Student: The target is a DUF3227 domain-containing protein: MELKIKIIIEILGSPKEHVEKTINGVMEELEKREIKILKKEVNKPKEVEKFFSTFADVEFECKDWDVLIDICFDFMPSVVEIIEPLELKFEGKKMEELLNDLLAKLHKNSMMMRNLHAENVQMKRELGRENG

The starting minibinder is: NNLISAQLFANAIEKIARQIQGSQEEVEELMKKGELTDKTFGKAEGDLMRKVADTLEDFAEAL

In silico complex, binder last:
């Protein structure tokens, strides 16, 4: 299945030079994905209150929804627009596969969070022994 | 029974991705404050699972 998608990735931060470096680094990582970039525009940072905001508009093609799902999780776009197709026909098997992909990402997140919690508990124990 | 809005599906995916990021940020903030305990960790994880389930249910109802 071929998808044509437009995304907007926004970076908010400070100072301006960090925001510029960050959005350019994000674009470099996006270009490594299994996509065909059709258009891209990286905007100059604009001051918003005490921060700088910039965004990149990217239009690309990819072969399947699993690629788009990975991009959403890894790049956290503020806007995702499906240019083509406008409707999709899905079989129960395909929907099951996509839901299992989402569940896998949830489980990976849960494992990472549990590892952070275990590290936090271990560090507290080590600090208590050292202060003893 | 087979046609769904591609945009509605993409919106659900994006929302779930943001819910996961929000949970990660919450746990990191609790750890920085020294407030990450078995109880607060379990609540954060449970809240995330409920939010994701609600998002999937809302998507299914829109079909």
């Amino acid at each position: 299945m071929e998808l044509k998608i437009k995304i907007i990735i926004e970076i908010l931060g400070s100072p301006k030079e960090h925001v510029e470096k960050t959005i350019n680094g994000v674009m470099e990582e996006l270009e490594k994905r299994e996509i065909k970039i059709l258009k891209k525009e990286v905007n100059k940072p604009k001051e918003v209150e005490k921060f700088f905001s910039t965004f990149a508009d990217v239009e690309f093609e990819c072969k399947d929804w699993d690629v788009l799902i990975d991009i959403c999780f890894d790049f956290m776009p503020s806007v995702v627009e499906i240019i083509e197709p406008l409707e999709l026909k899905f079989e129960g098997k395909k929907m099951e596969e996509l839901l299992n992909d989402l569940l896998a990402k949830l489980h990976k997140n849960s494992m990472m969070m549990r590892n952070l919690h275990a590290e936090n508990v271990q560090m507290k124990r080590e600090l208590g022994r050292e202060n003893g | 029974n087979n046609l769904i809005s591609a945009q509605l599906f993409a919106n659900a995916i994006e929302k779930i991705a943001r819910q996961i990021q929000g949970s990660q940020e919450e746990v990191e903030e609790l750890m920085k404050k020294g407030e990450l305990t078995d109880k607060t960790f379990g609540k954060a994880e449970g809240d995330l699972m409920r939010k994701v389930a609600d998002t999937l249910e809302d998507f299914a109802e829109a079909l």

Tutor: All structures and binding outcomes here come from computation, not measurement.

Student: What does Q to Y at position 21 of the binder do?

Tutor: It is inferior by the score. Q21, in helix 1, rests against target M76. The tyrosine variant cannot be placed reliably, so contacts offer no explanation.

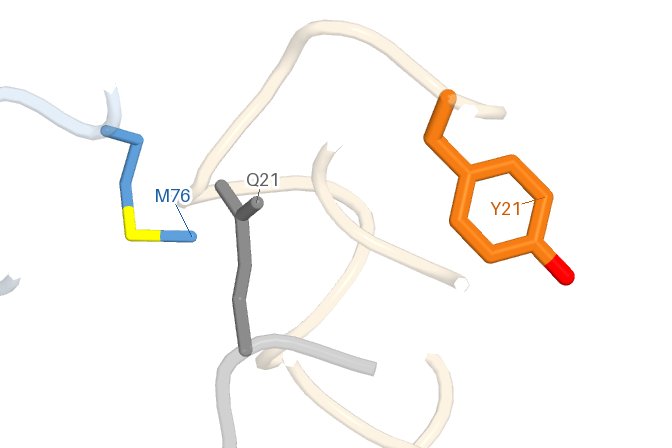
Q to Y at position 21, overlaid on the earlier pose, with the old side chain gray, the new orange and target M76 blue. These views use one predicted model apiece and draw its polar contacts as dashes; the text follows the consensus of the predictions, so the two can differ.

Student: And E to L at position 14 with I to M at position 20?

Tutor: Far superior by the score, this becomes the template, the design that receives further mutations. Both sit in helix 1. L14 keeps target V80 and adds P77, while M20 retains target F73, L106 and N109. Binder R18 shifts its hydrogen bonding from the backbone of target M76 and P77 to that of S78. Leucine plausibly suits this nonpolar patch better than glutamate, but neither mutation is isolated.

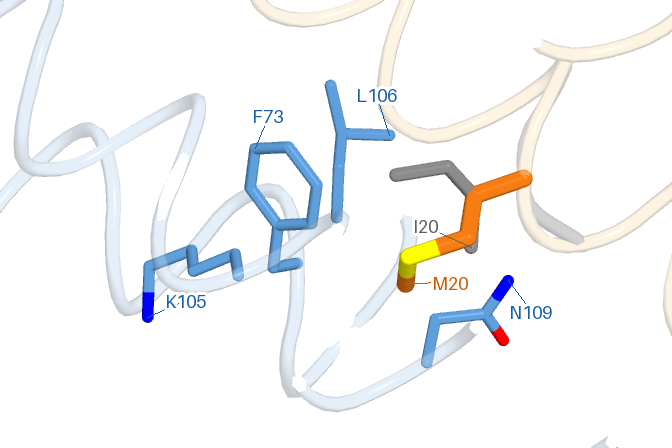
I to M at position 20, with target F73, K105, L106 and N109.

Student: What about L to I at position 36 and L to F at position 56?

Tutor: The score is essentially level, so the template stays. Loop residue 36 keeps target H117 but loses N120 and K124. In helix 2, F56 meets target L99 and L102, where leucine only grazes L99. Gain and loss may cancel.

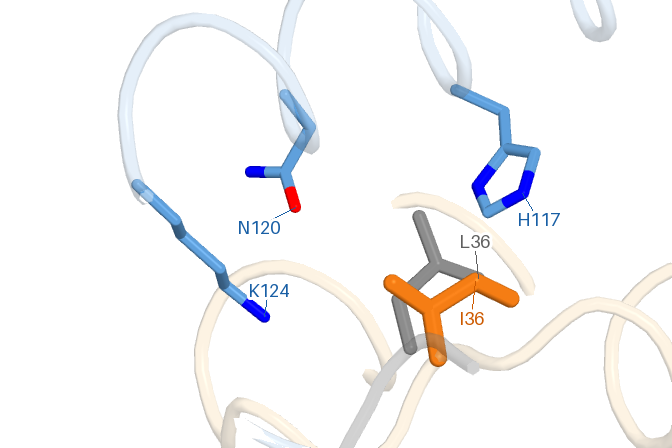
L to I at position 36, with target H117, N120 and K124.

Student: How does F to N at position 9 fare?

Tutor: It comes out inferior. This helix 1 ring lies against target W65, F90 and L98, whereas asparagine reaches only W65. A small polar group probably covers that hydrophobic surface poorly.

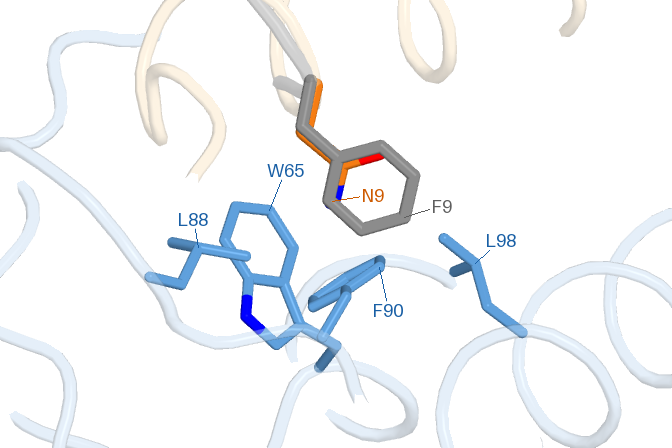
F to N at position 9, with target W65, L88, F90 and L98.

Student: And I to L at position 16 plus L to F at position 48?

Tutor: That roughly ties the template and is not kept. Residue 16, in helix 1, trades target L106 for L102. Residue 48, in helix 2, goes from brushing target N109 to leaning on L106 and N109, without evident benefit.

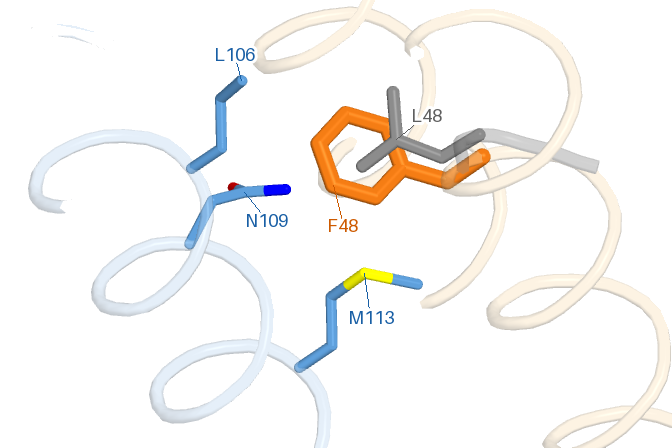
L to F at position 48, with target L106, N109 and M113.

Student: What of I to R at position 16 with E to D at position 45?

Tutor: By the score, it is far inferior. D45, in helix 2, preserves the hydrogen bond to target S110 and salt bridge to R114. Arginine only skims target F73 and L106, where isoleucine sits against L106. Charge beside nonpolar residues is the likelier cause, though unproven.

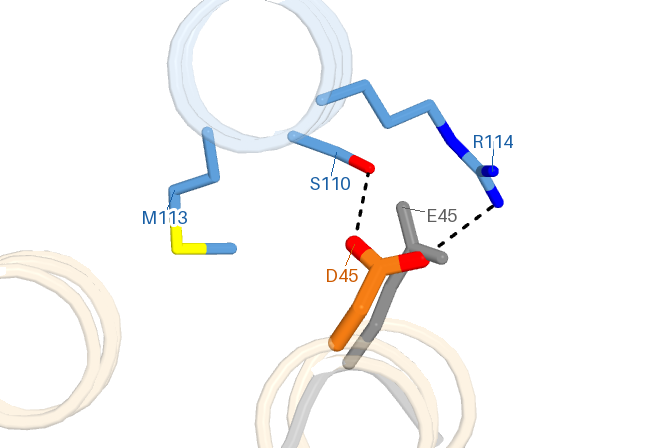
E to D at position 45, with target S110, M113 and R114.

Student: And A to M at position 17 with Q to Y at position 21?

Tutor: The pair is superior and enters the template. M17, in helix 1, presents a longer side chain to the same target residues, F73 and M76. Y21 keeps M76, adds F73 and hydrogen-bonds to its backbone. Given round one, tyrosine's value seems to depend on its neighbours.

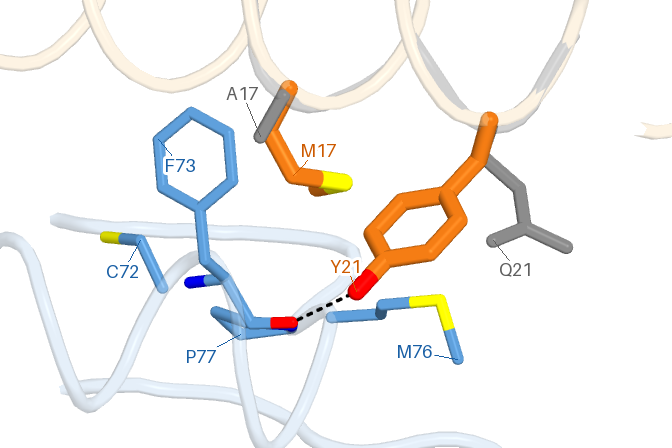
A to M at position 17 and Q to Y at position 21, with target F73 and M76.

Student: How about R to L at position 18 and L to Y at position 56?

Tutor: This round is far inferior. Leucine cannot make R18's side-chain hydrogen bond to target S78, and tyrosine adds bulk near target L99. Without a dependable bound model, the cause stays open.

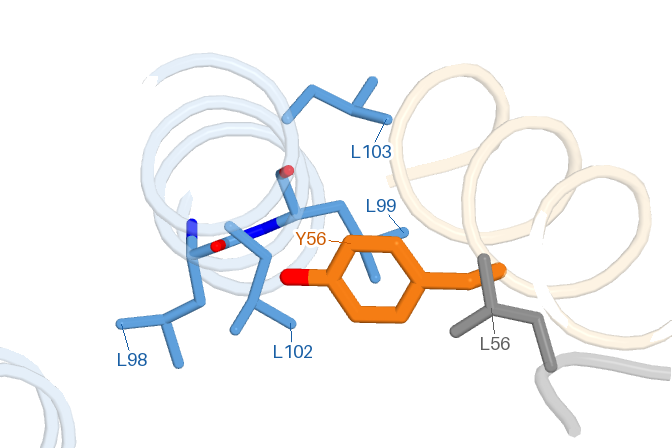
L to Y at position 56, overlaid on the earlier pose near target L99 and L102.

Student: And A to V at position 10 with M to H at position 31?

Tutor: The score rates it far inferior. Both helix 1 residues gain target partners: V10 adds V80 to W65 and I82, and H31 adds L116 to N120. However, binder I13 loses target W65 and C72, so branched valine may wedge the helix away.

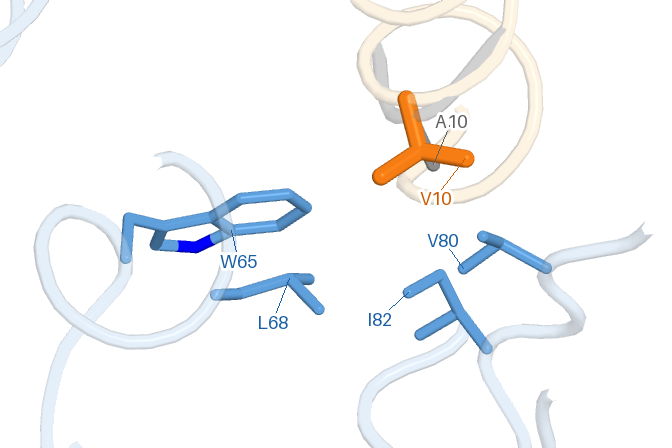
A to V at position 10, with target W65, V80 and I82.

Student: What comes of Q to M at position 24 and L to T at position 36?

Tutor: The result is inferior. M24, in helix 1, adds target N109 to M113, but the smaller, polar T36 hardly reaches target H117, and binder Y21 no longer leans on target F73. Either loss could matter.

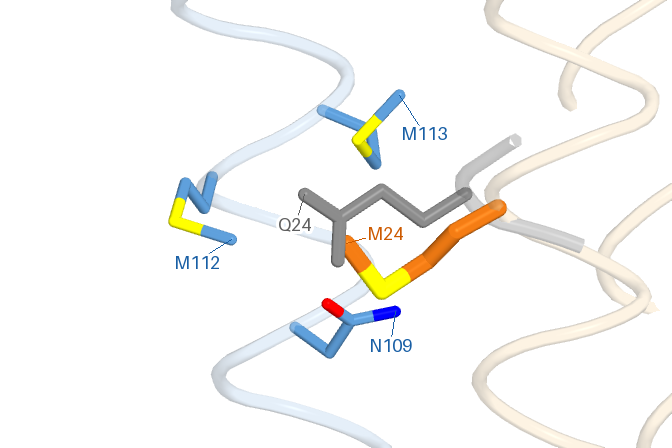
Q to M at position 24, with target N109, M112 and M113.

Student: And Y to D at position 21?

Tutor: Aspartate is inferior by the score. It keeps target M76 but gives up both the packing and the hydrogen bond with F73, suggesting that tyrosine's ring and reach help in this template.

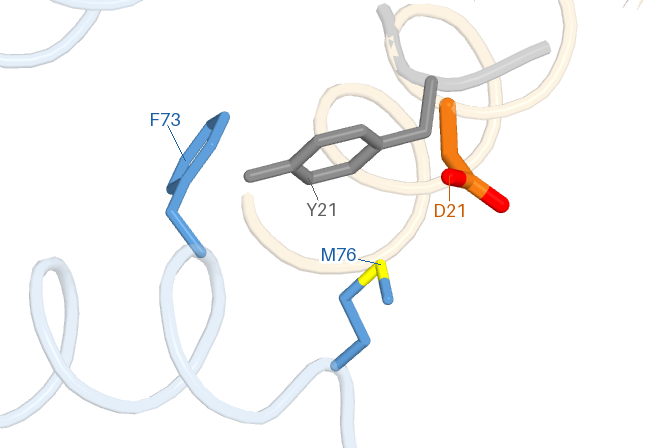
Y to D at position 21, with target F73 and M76.

Student: What about L to D at position 3 with S to V at position 5?

Tutor: Together they are far inferior. In the template, loop residue L3 touches target K89, and S5, starting helix 1, grazes target L86. The variant's placement is too uncertain to explain the drop.

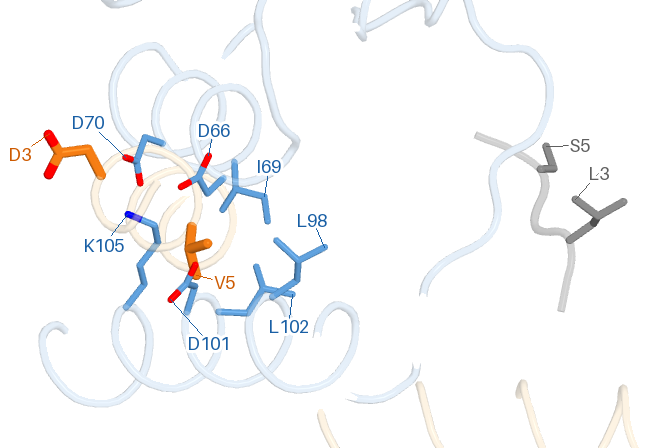
L to D at position 3 and S to V at position 5, overlaid on the earlier pose, with target residues including I69, L98 and L102.

Student: And M to Y at position 17 plus R to N at position 18?

Tutor: That proves far inferior, with no trustworthy pose. Tyrosine might crowd target F73 and M76, where flexible methionine fits, and asparagine might fall short of target S78, but both ideas are conjecture.

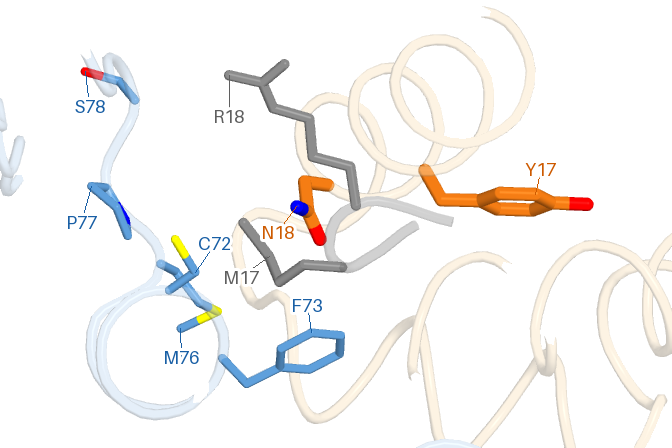
M to Y at position 17 and R to N at position 18, overlaid on the earlier pose near target F73, M76 and S78.

Student: How does L to P at position 14 do?

Tutor: Proline is far inferior by the score. Its target contacts move from C72 and V80 to M76 and P77, while binder A10 and I13 lose target W65. Lacking a backbone amide hydrogen, proline probably distorts the middle of helix 1.

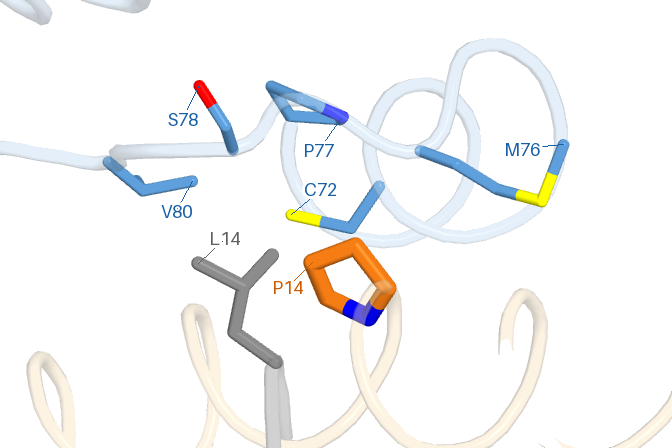
L to P at position 14, with target C72, M76, P77 and V80.

Student: And L to H at position 14 with F to H at position 41?

Tutor: They rank far inferior. H14 hydrogen-bonds to the backbone of target P77 but loses C72. In helix 2, H41 keeps target R114 and drops M113 and H117. Binder R18 and D38 also lose their hydrogen bonds. Histidine may be too polar at either site.

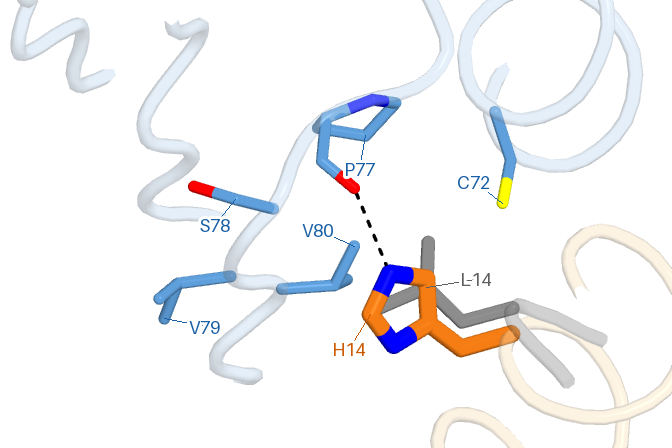
L to H at position 14, with target C72, P77, S78 and V80.

Student: What of S to Q at position 5 and L to M at position 48?

Tutor: This variant is far inferior. The original residues only brush target L86 and N109, respectively, and no reliable complex emerges, so the contacts leave this unexplained.

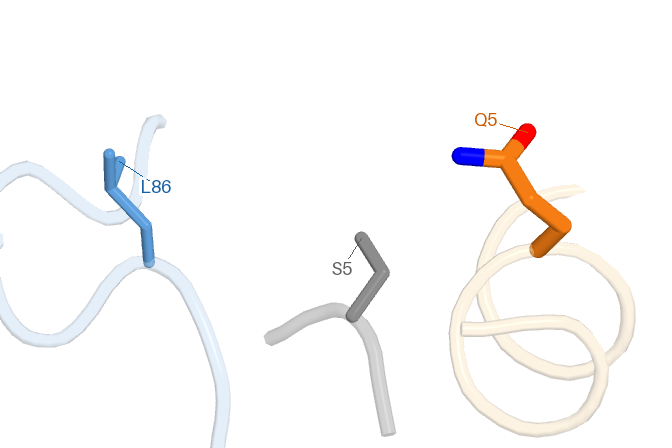
S to Q at position 5, overlaid on the earlier pose near target L86.

Student: And I to P at position 4?

Tutor: It is far superior by the score and is kept. Loop residue I4 touches target F90 and shares a backbone hydrogen bond with L88, whereas P4 rests on target L86. Binder S5 now hydrogen-bonds to target L86 and E87. Just ahead of helix 1, proline's rigidity may position serine against this target loop.

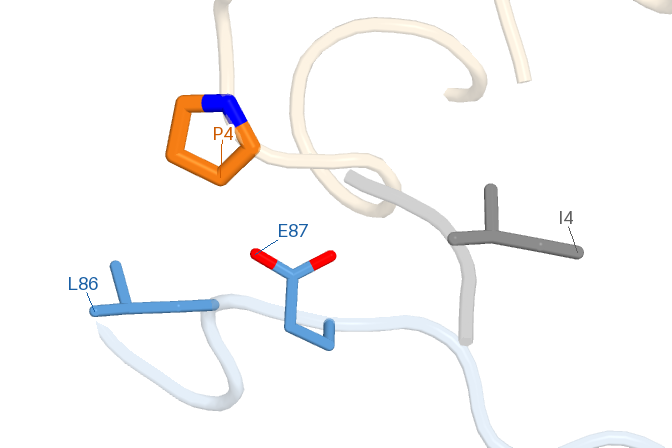
I to P at position 4, with the old binder overlaid on the new pose near target L86 and E87.

Student: Which design is best overall?

Tutor: The one carrying P4, L14, M17, M20 and Y21, far superior to the start by the score: NNLPSAQLFANAILKIMRQMYGSQEEVEELMKKGELTDKTFGKAEGDLMRKVADTLEDFAEAL

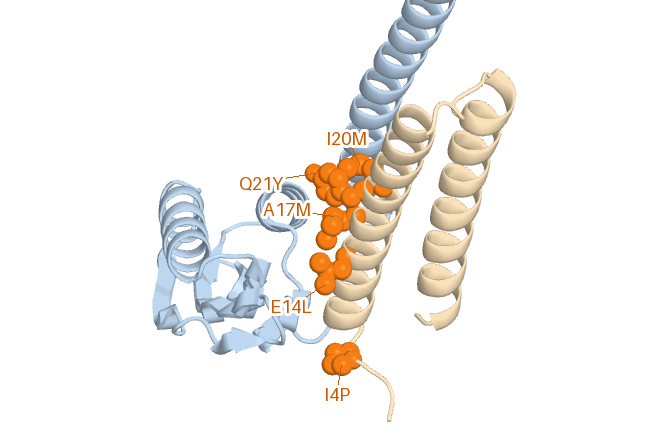
The final complex, with the target pale blue, the binder pale orange and side chains differing from the start as orange spheres.

Student: What does this target want from a binder?

Tutor: The predictions favor a hydrophobic face on helix 1: aromatic F9 and aliphatic I13 around target W65, small A10 by target I82, L14 by target V80, I16 by target L106, and M17, M20 and Y21 around target F73. On helix 2, they favor F41's ring against target M113, R114 and H117.

Polar links accompany that face: binder S5, following P4, to target L86 and E87; binder Q7 and R18 to the target's strand backbone; and binder D38 and E45 to target H117 and R114, respectively.

They disfavor proline within helix 1 at position 14 and small polar replacements for the rings at 9 and 21. Paired mutations also caution, less conclusively, against enlarging A10, charging position 16, putting histidine at 14 or 41, and replacing S5 or R18.